# Side-chain changes in a minibinder against the methyltransferase RlmH

The target is ribosomal RNA large subunit methyltransferase H (RlmH) from Acinetobacter baumannii. The site combines a largely hydrophobic helical surface, a neighbouring loop and a polar edge.

Target sequence: MKIRILTIGQKMPAWVLTGFEDYFKRIQPFVQTQVIKLPMAKRGKNDSEADILKYCQIEGESILNALKPNETLIALEVGGRELSTEKLADTMKQWMLEGNDVALAIGGPDGLSDQVRKAAAWHWSLSKLTMPHPLVRILLIEQLYRAMSINHNHPYHRA

Starting binder, 64 residues: NTFIDSLSPIADIFRRILASGELSPTSREWLPLEDIIFVIDQLMEEARTGTSRRPESKQPYDWL

The binder's first helix lays F3, I10, I13, F14 and I17 across the target, while its D5 and S6 meet target R146 and E142. The second helix covers target W15, L135 and the loop from L129 to P132. The binder's tail rests on target P132, H133 and P134.

All structures and binding outcomes here are computed predictions, and none has been measured in an experiment.

## Step 1: A to V at position 47, W to Y at position 63

Together these mutations are predicted to weaken binding. In the starting design, binder A47 only grazes target L129, while binder W63 lies against target P132 and P134. The variant cannot be placed reliably, so its contacts are unknown. Valine is a poorer helix former than alanine and tyrosine offers less surface than tryptophan, but neither can be singled out.

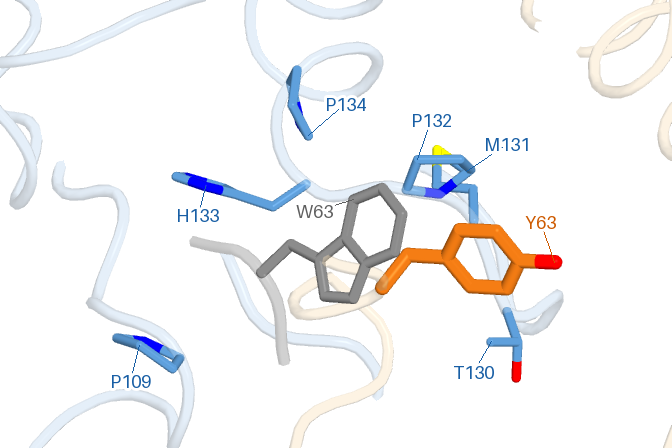
W to Y at position 63, with the variant laid onto the earlier pose near target P109 and T130 to P134, showing the old side chain in gray, the new in orange and target residues in blue. Dashes in these pictures mark polar contacts in a single prediction; the text counts only contacts that most of the models share.

## Step 2: S to N at position 6

Predicted affinity falls relative to the start. Binder S6, in the first helix, hydrogen-bonds to target E142, and with asparagine there is no dependable model of the complex. Asparagine can also donate a hydrogen bond, so the difficulty may be fitting a longer amide where a small hydroxyl sits.

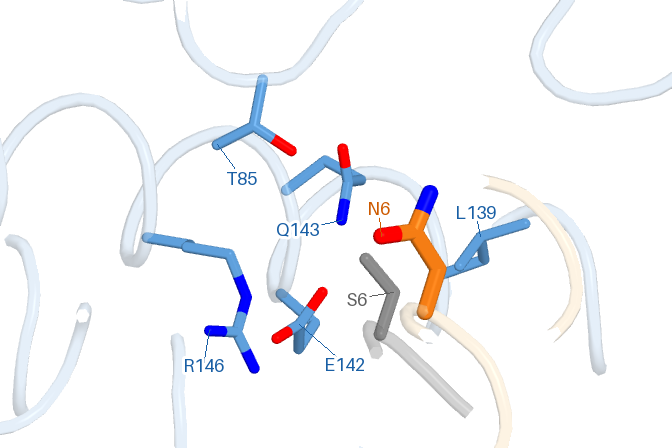
S to N at position 6, with target T85, L139, E142, Q143 and R146.

## Step 3: I to L at position 17, E to K at position 29

This pair underperforms in silico, and the start remains the best design so far. Binder I17 rests on target T18, and binder E29 just reaches target A14. One mutation reshapes a hydrophobic side chain and the other reverses a peripheral charge, but the variant's placement is too uncertain to show which matters.

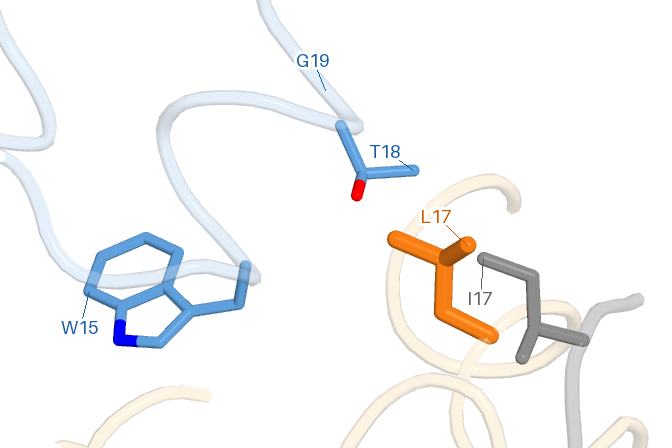
I to L at position 17, with target W15, T18 and G19.

## Step 4: P to R at position 9, W to K at position 63

Predicted binding is far stronger, and both mutations are carried forward. Binder P9 only skims the polar edge, whereas R9 lies against target Y156 and hydrogen-bonds to its backbone, despite the nearby positive charge of target R146. The binder also shifts: its D5 trades a backbone hydrogen bond for a salt bridge with target R146 and touches target A159, and its S6 gains a hydrogen bond to that same arginine.

Binder K63 has no stable contact, giving up the tryptophan's packing against target P132 and P134. Position 9 is therefore the likelier source of the gain, perhaps helped by removing a proline from a helix, although neither mutation is tested alone.

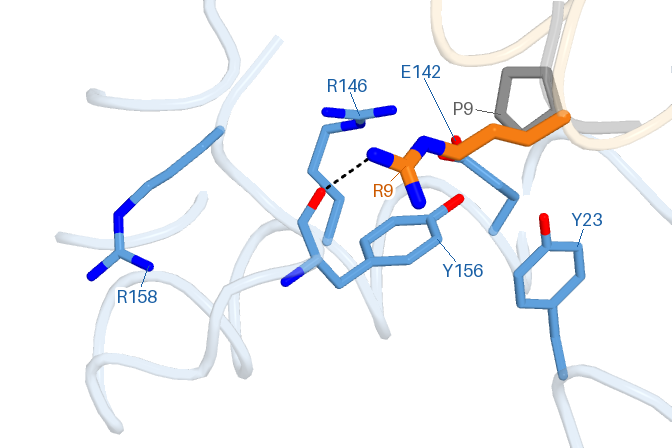
P to R at position 9, with target Y23, E142, R146, Y156 and R158.

## Step 5: V to Y at position 39, P to L at position 55

Predicted binding is weaker than for the step 4 design, so both are dropped. Binder Y39 sits on target P132 as valine does, and binder L55 brushes target T130 where proline has no lasting contact. Binder T2 even gains a hydrogen bond to target T85. These contacts do not explain the loss.

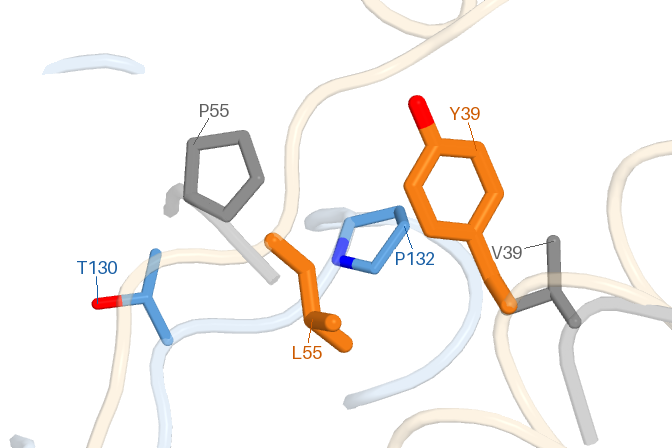
V to Y at position 39 and P to L at position 55, with target T130 and P132.

## Step 6: I to K at position 17

Predicted affinity rises, and K17 is kept. Lysine leans on target T18 just as isoleucine does. Nearby, binder I13 and F14 also come to touch T18, while I13 leaves target D22. Lysine may suit this spot because its methylene groups can pack while its charge stays in water, letting the helix settle a little differently.

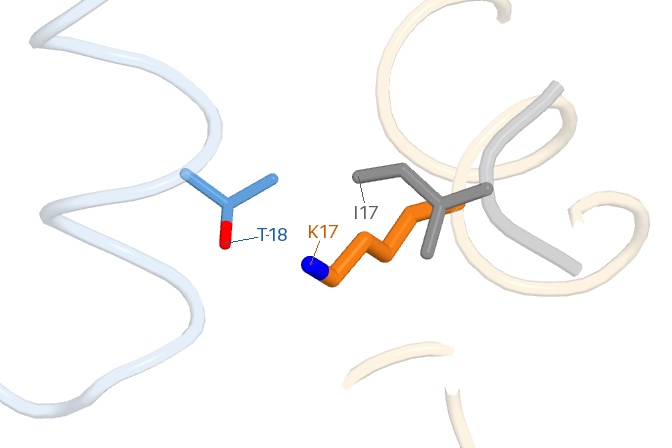
I to K at position 17, with target T18.

## Step 7: P to E at position 32

This mutation is predicted to strengthen binding and joins the best design so far. Binder P32, in the second helix, hardly reaches target W15, whereas E32 packs against it. No salt bridge appears, so the benefit plausibly comes from better coverage of the indole, from restoring a backbone NH to the helix, or from both.

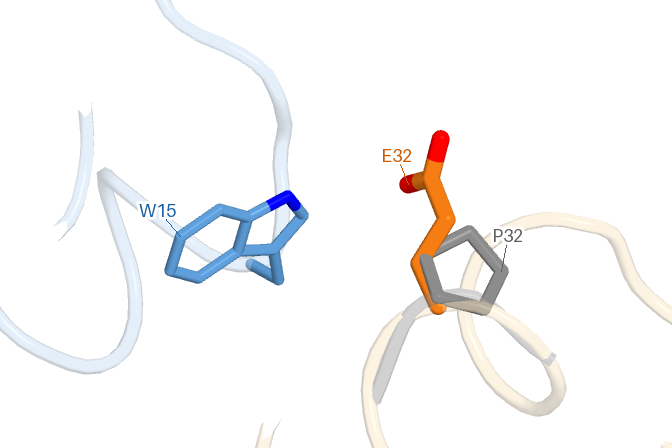
P to E at position 32, with target W15.

## Step 8: P to N at position 60

Predicted binding is essentially unchanged, and the proline stays. In the binder's tail, P60 touches target G111. N60 instead meets target P109 and H133, and binder Y61 picks up target T130. The tail seems to exchange one set of contacts for another of similar worth.

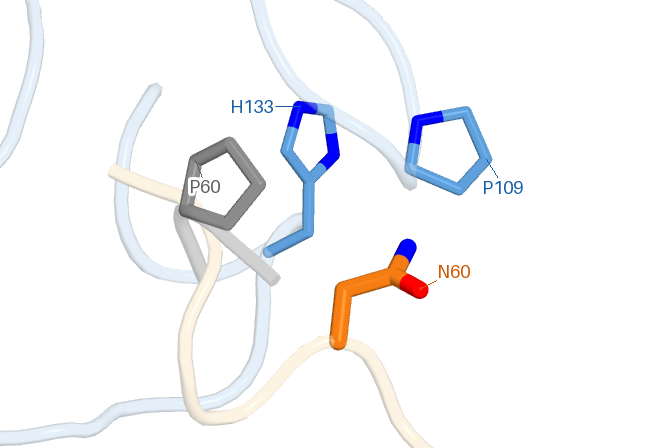
P to N at position 60, with the old binder laid onto the new pose beside target P109 and H133.

## Step 9: T to N at position 2, D to Q at position 5, I to W at position 10

Predicted affinity falls sharply. In the best design so far, binder T2 hydrogen-bonds to target T85, binder D5 pairs with target R146, and binder I10 nestles against target I138, L139 and E142. The variant yields no trustworthy arrangement on the target. Glutamine lacks the charge for the salt bridge, and tryptophan may be too large for isoleucine's place, but the effects of the three mutations cannot be separated.

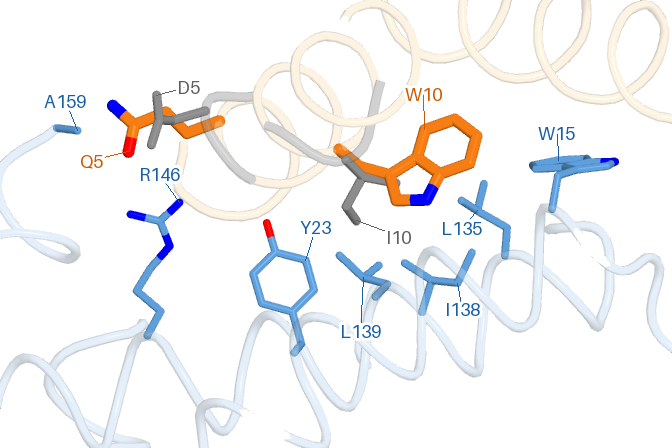
I to W at position 10 and D to Q at position 5, with target W15, Y23, L135, I138, L139, R146 and A159.

## Step 10: L to I at position 33

The variant performs about equally in silico and is not adopted. Both side chains lie against target W15, and binder F14 adds a contact with target I138 to no evident benefit. This side of the indole appears to accept either branching pattern.

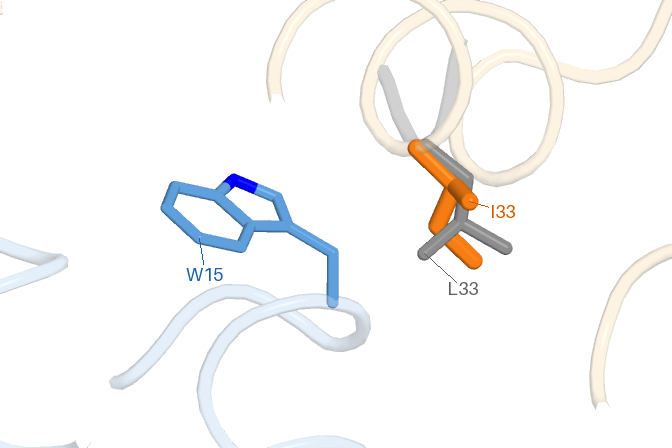
L to I at position 33, with target W15.

## Step 11: L to V at position 64

Predicted affinity holds roughly level, so leucine remains. The binder's terminal L64 touches target W15, P132 and P134, while the shorter valine finds no consistent partner. That packing apparently contributes little in this design, as might be expected of a mobile chain end.

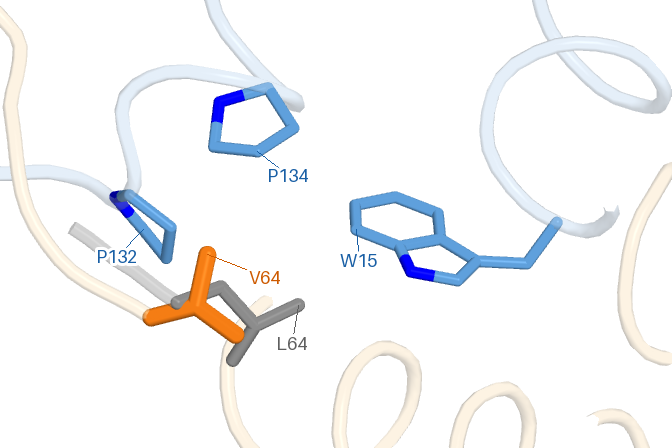
L to V at position 64, with target W15, P132 and P134.

## Step 12: F to W at position 14

The mutation is predicted to weaken binding. Binder F14 fits against target W15, T18 and G19, where glycine's lack of a side chain leaves room for a ring. Tryptophan keeps the W15 contact, hydrogen-bonds to that residue's backbone and reaches target I138. However, it leaves T18 and G19, and binder K17 loses T18 too. The larger ring probably disturbs a close fit that the new hydrogen bond cannot replace.

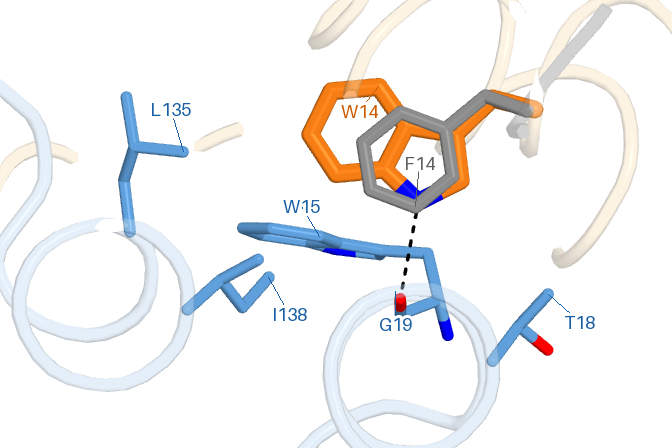
F to W at position 14, with target W15, T18, G19, L135 and I138.

## Step 13: P to R at position 60

There is no appreciable change in predicted binding, and the step 7 design stands. Arginine gives up the proline's contact with target G111 and forms no persistent one of its own. With proline, asparagine and arginine all faring alike, this side chain seems to matter little.

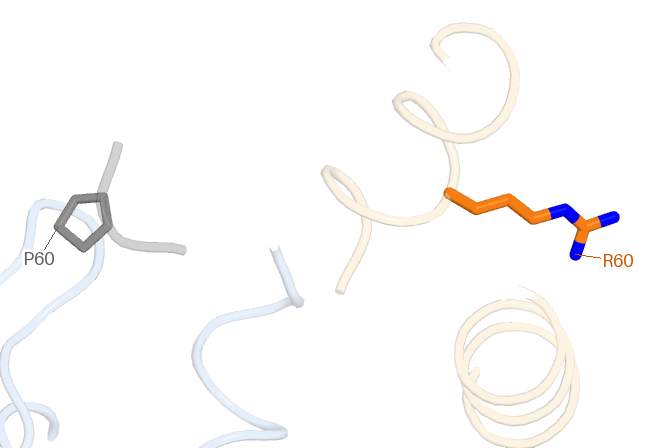
P to R at position 60, with the old binder laid onto the new pose and no target residue close enough to draw.

## Step 14: R to Y at position 9, I to W at position 40, P to F at position 60

This combination underperforms in silico by a wide margin. Beforehand, binder R9 hydrogen-bonds to the backbone of target Y156 and R158, binder I40 sits on target L135, and binder P60 touches target G111. The variant has no reliable binding geometry. Since position 60 tolerates other substitutions, suspicion falls on losing the arginine's hydrogen bonds or on crowding at position 40, though neither is isolated.

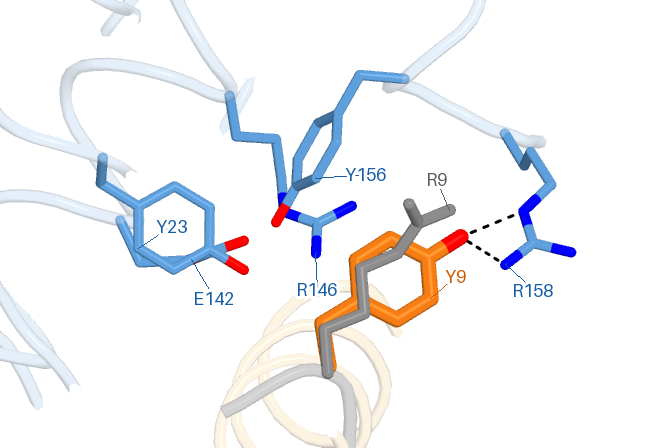
R to Y at position 9, with target Y23, E142, R146, Y156 and R158.

## Step 15: L to I at position 33, E to M at position 46, K to W at position 63

The variant outperforms the step 7 design in silico, and all three mutations are carried forward. Binder I33 stays on target W15. Binder M46 meets target L129 as glutamate does, but offers it a nonpolar partner. Where binder K63 only brushes target P109 and H133, W63 lies along target T130, M131 and P132.

The rest of the tail engages too: binder Y61 meets target P132, binder D62 meets target P109, and binder L64 forms a main-chain hydrogen bond with target M131. Because the position 33 mutation is neutral alone, the gain probably comes from M46, W63 or both.

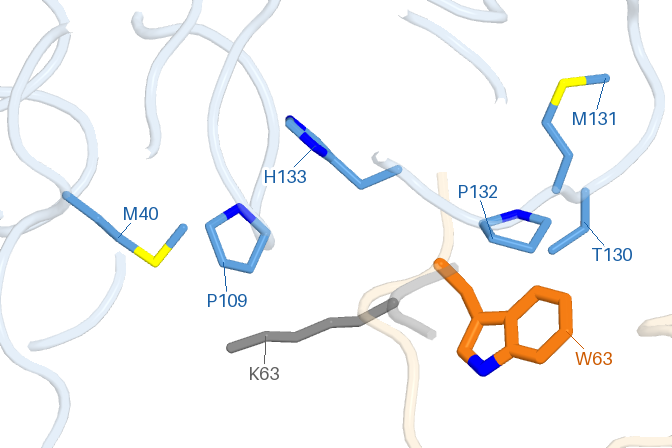
K to W at position 63, with target M40, P109 and T130 to H133.

## Step 16: D to F at position 5, P to T at position 55, D to L at position 62

Predicted binding is weaker than for the step 15 design. Binder F5 still touches target A159 but cannot keep the salt bridge to target R146. Binder T55, like proline, only skims target T130. Binder L62 turns to target W15, abandoning the aspartate's contact with target P109 and its main-chain hydrogen bond with target H133.

Binder Y61 and L64 also lose contacts along target M131 to H133. New ones, from binder F3 to target M131 and binder E29 to target T18, evidently do not compensate. Either the lost salt bridge or the displaced tail could account for the decline.

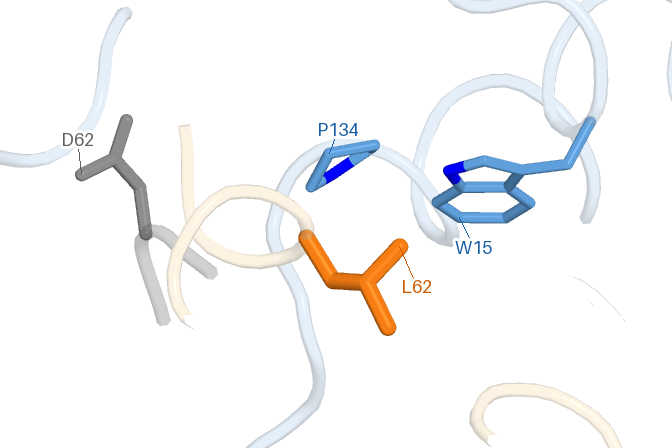
D to L at position 62, with the old binder laid onto the new pose beside target W15 and P134.

## The best design and what the target wants

The step 15 design is the best overall, with a confidently modelled interface and far stronger predicted binding than the start. It differs from the start by R9, K17, E32, I33 and M46, with position 63 back at tryptophan.

Final binder: NTFIDSLSRIADIFRRKLASGELSPTSREWLEIEDIIFVIDQLMEMARTGTSRRPESKQPYDWL

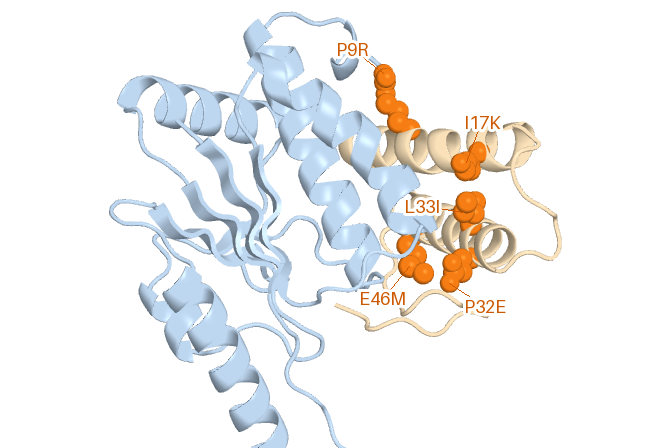
The whole final complex, with the target in pale blue, the binder in pale orange and side chains that differ from the start as orange spheres.

At the polar edge, the predictions favor a small hydroxyl at binder position 6 for target E142, Q143 and R146. Combined mutations also point to an aspartate at position 5 for target R146 and an arginine at position 9 for the backbone of target Y156.

Across the hydrophobic centre, the favored design uses medium aliphatic side chains: binder I10 against target I138 and L139, and binder I33, I36 and I40 over target W15 and L135. Binder position 14 prefers phenylalanine to tryptophan. At the rim, long side chains with charged tips do well, with binder K17 on target T18 and binder E32 on target W15.

For the target loop from L129 to H133, the predictions favor nonpolar cover from binder F3, V39, L43, M46 and W63, with main-chain hydrogen bonds from the tail. Binder positions 60 and 64 look permissive where tested. The predictions argue against enlarging positions 6 and 14 and keeping proline at 32. Less directly, they also disfavor proline at 9, removing the charge at 5, and bulky aromatics at 10, 39 or 40.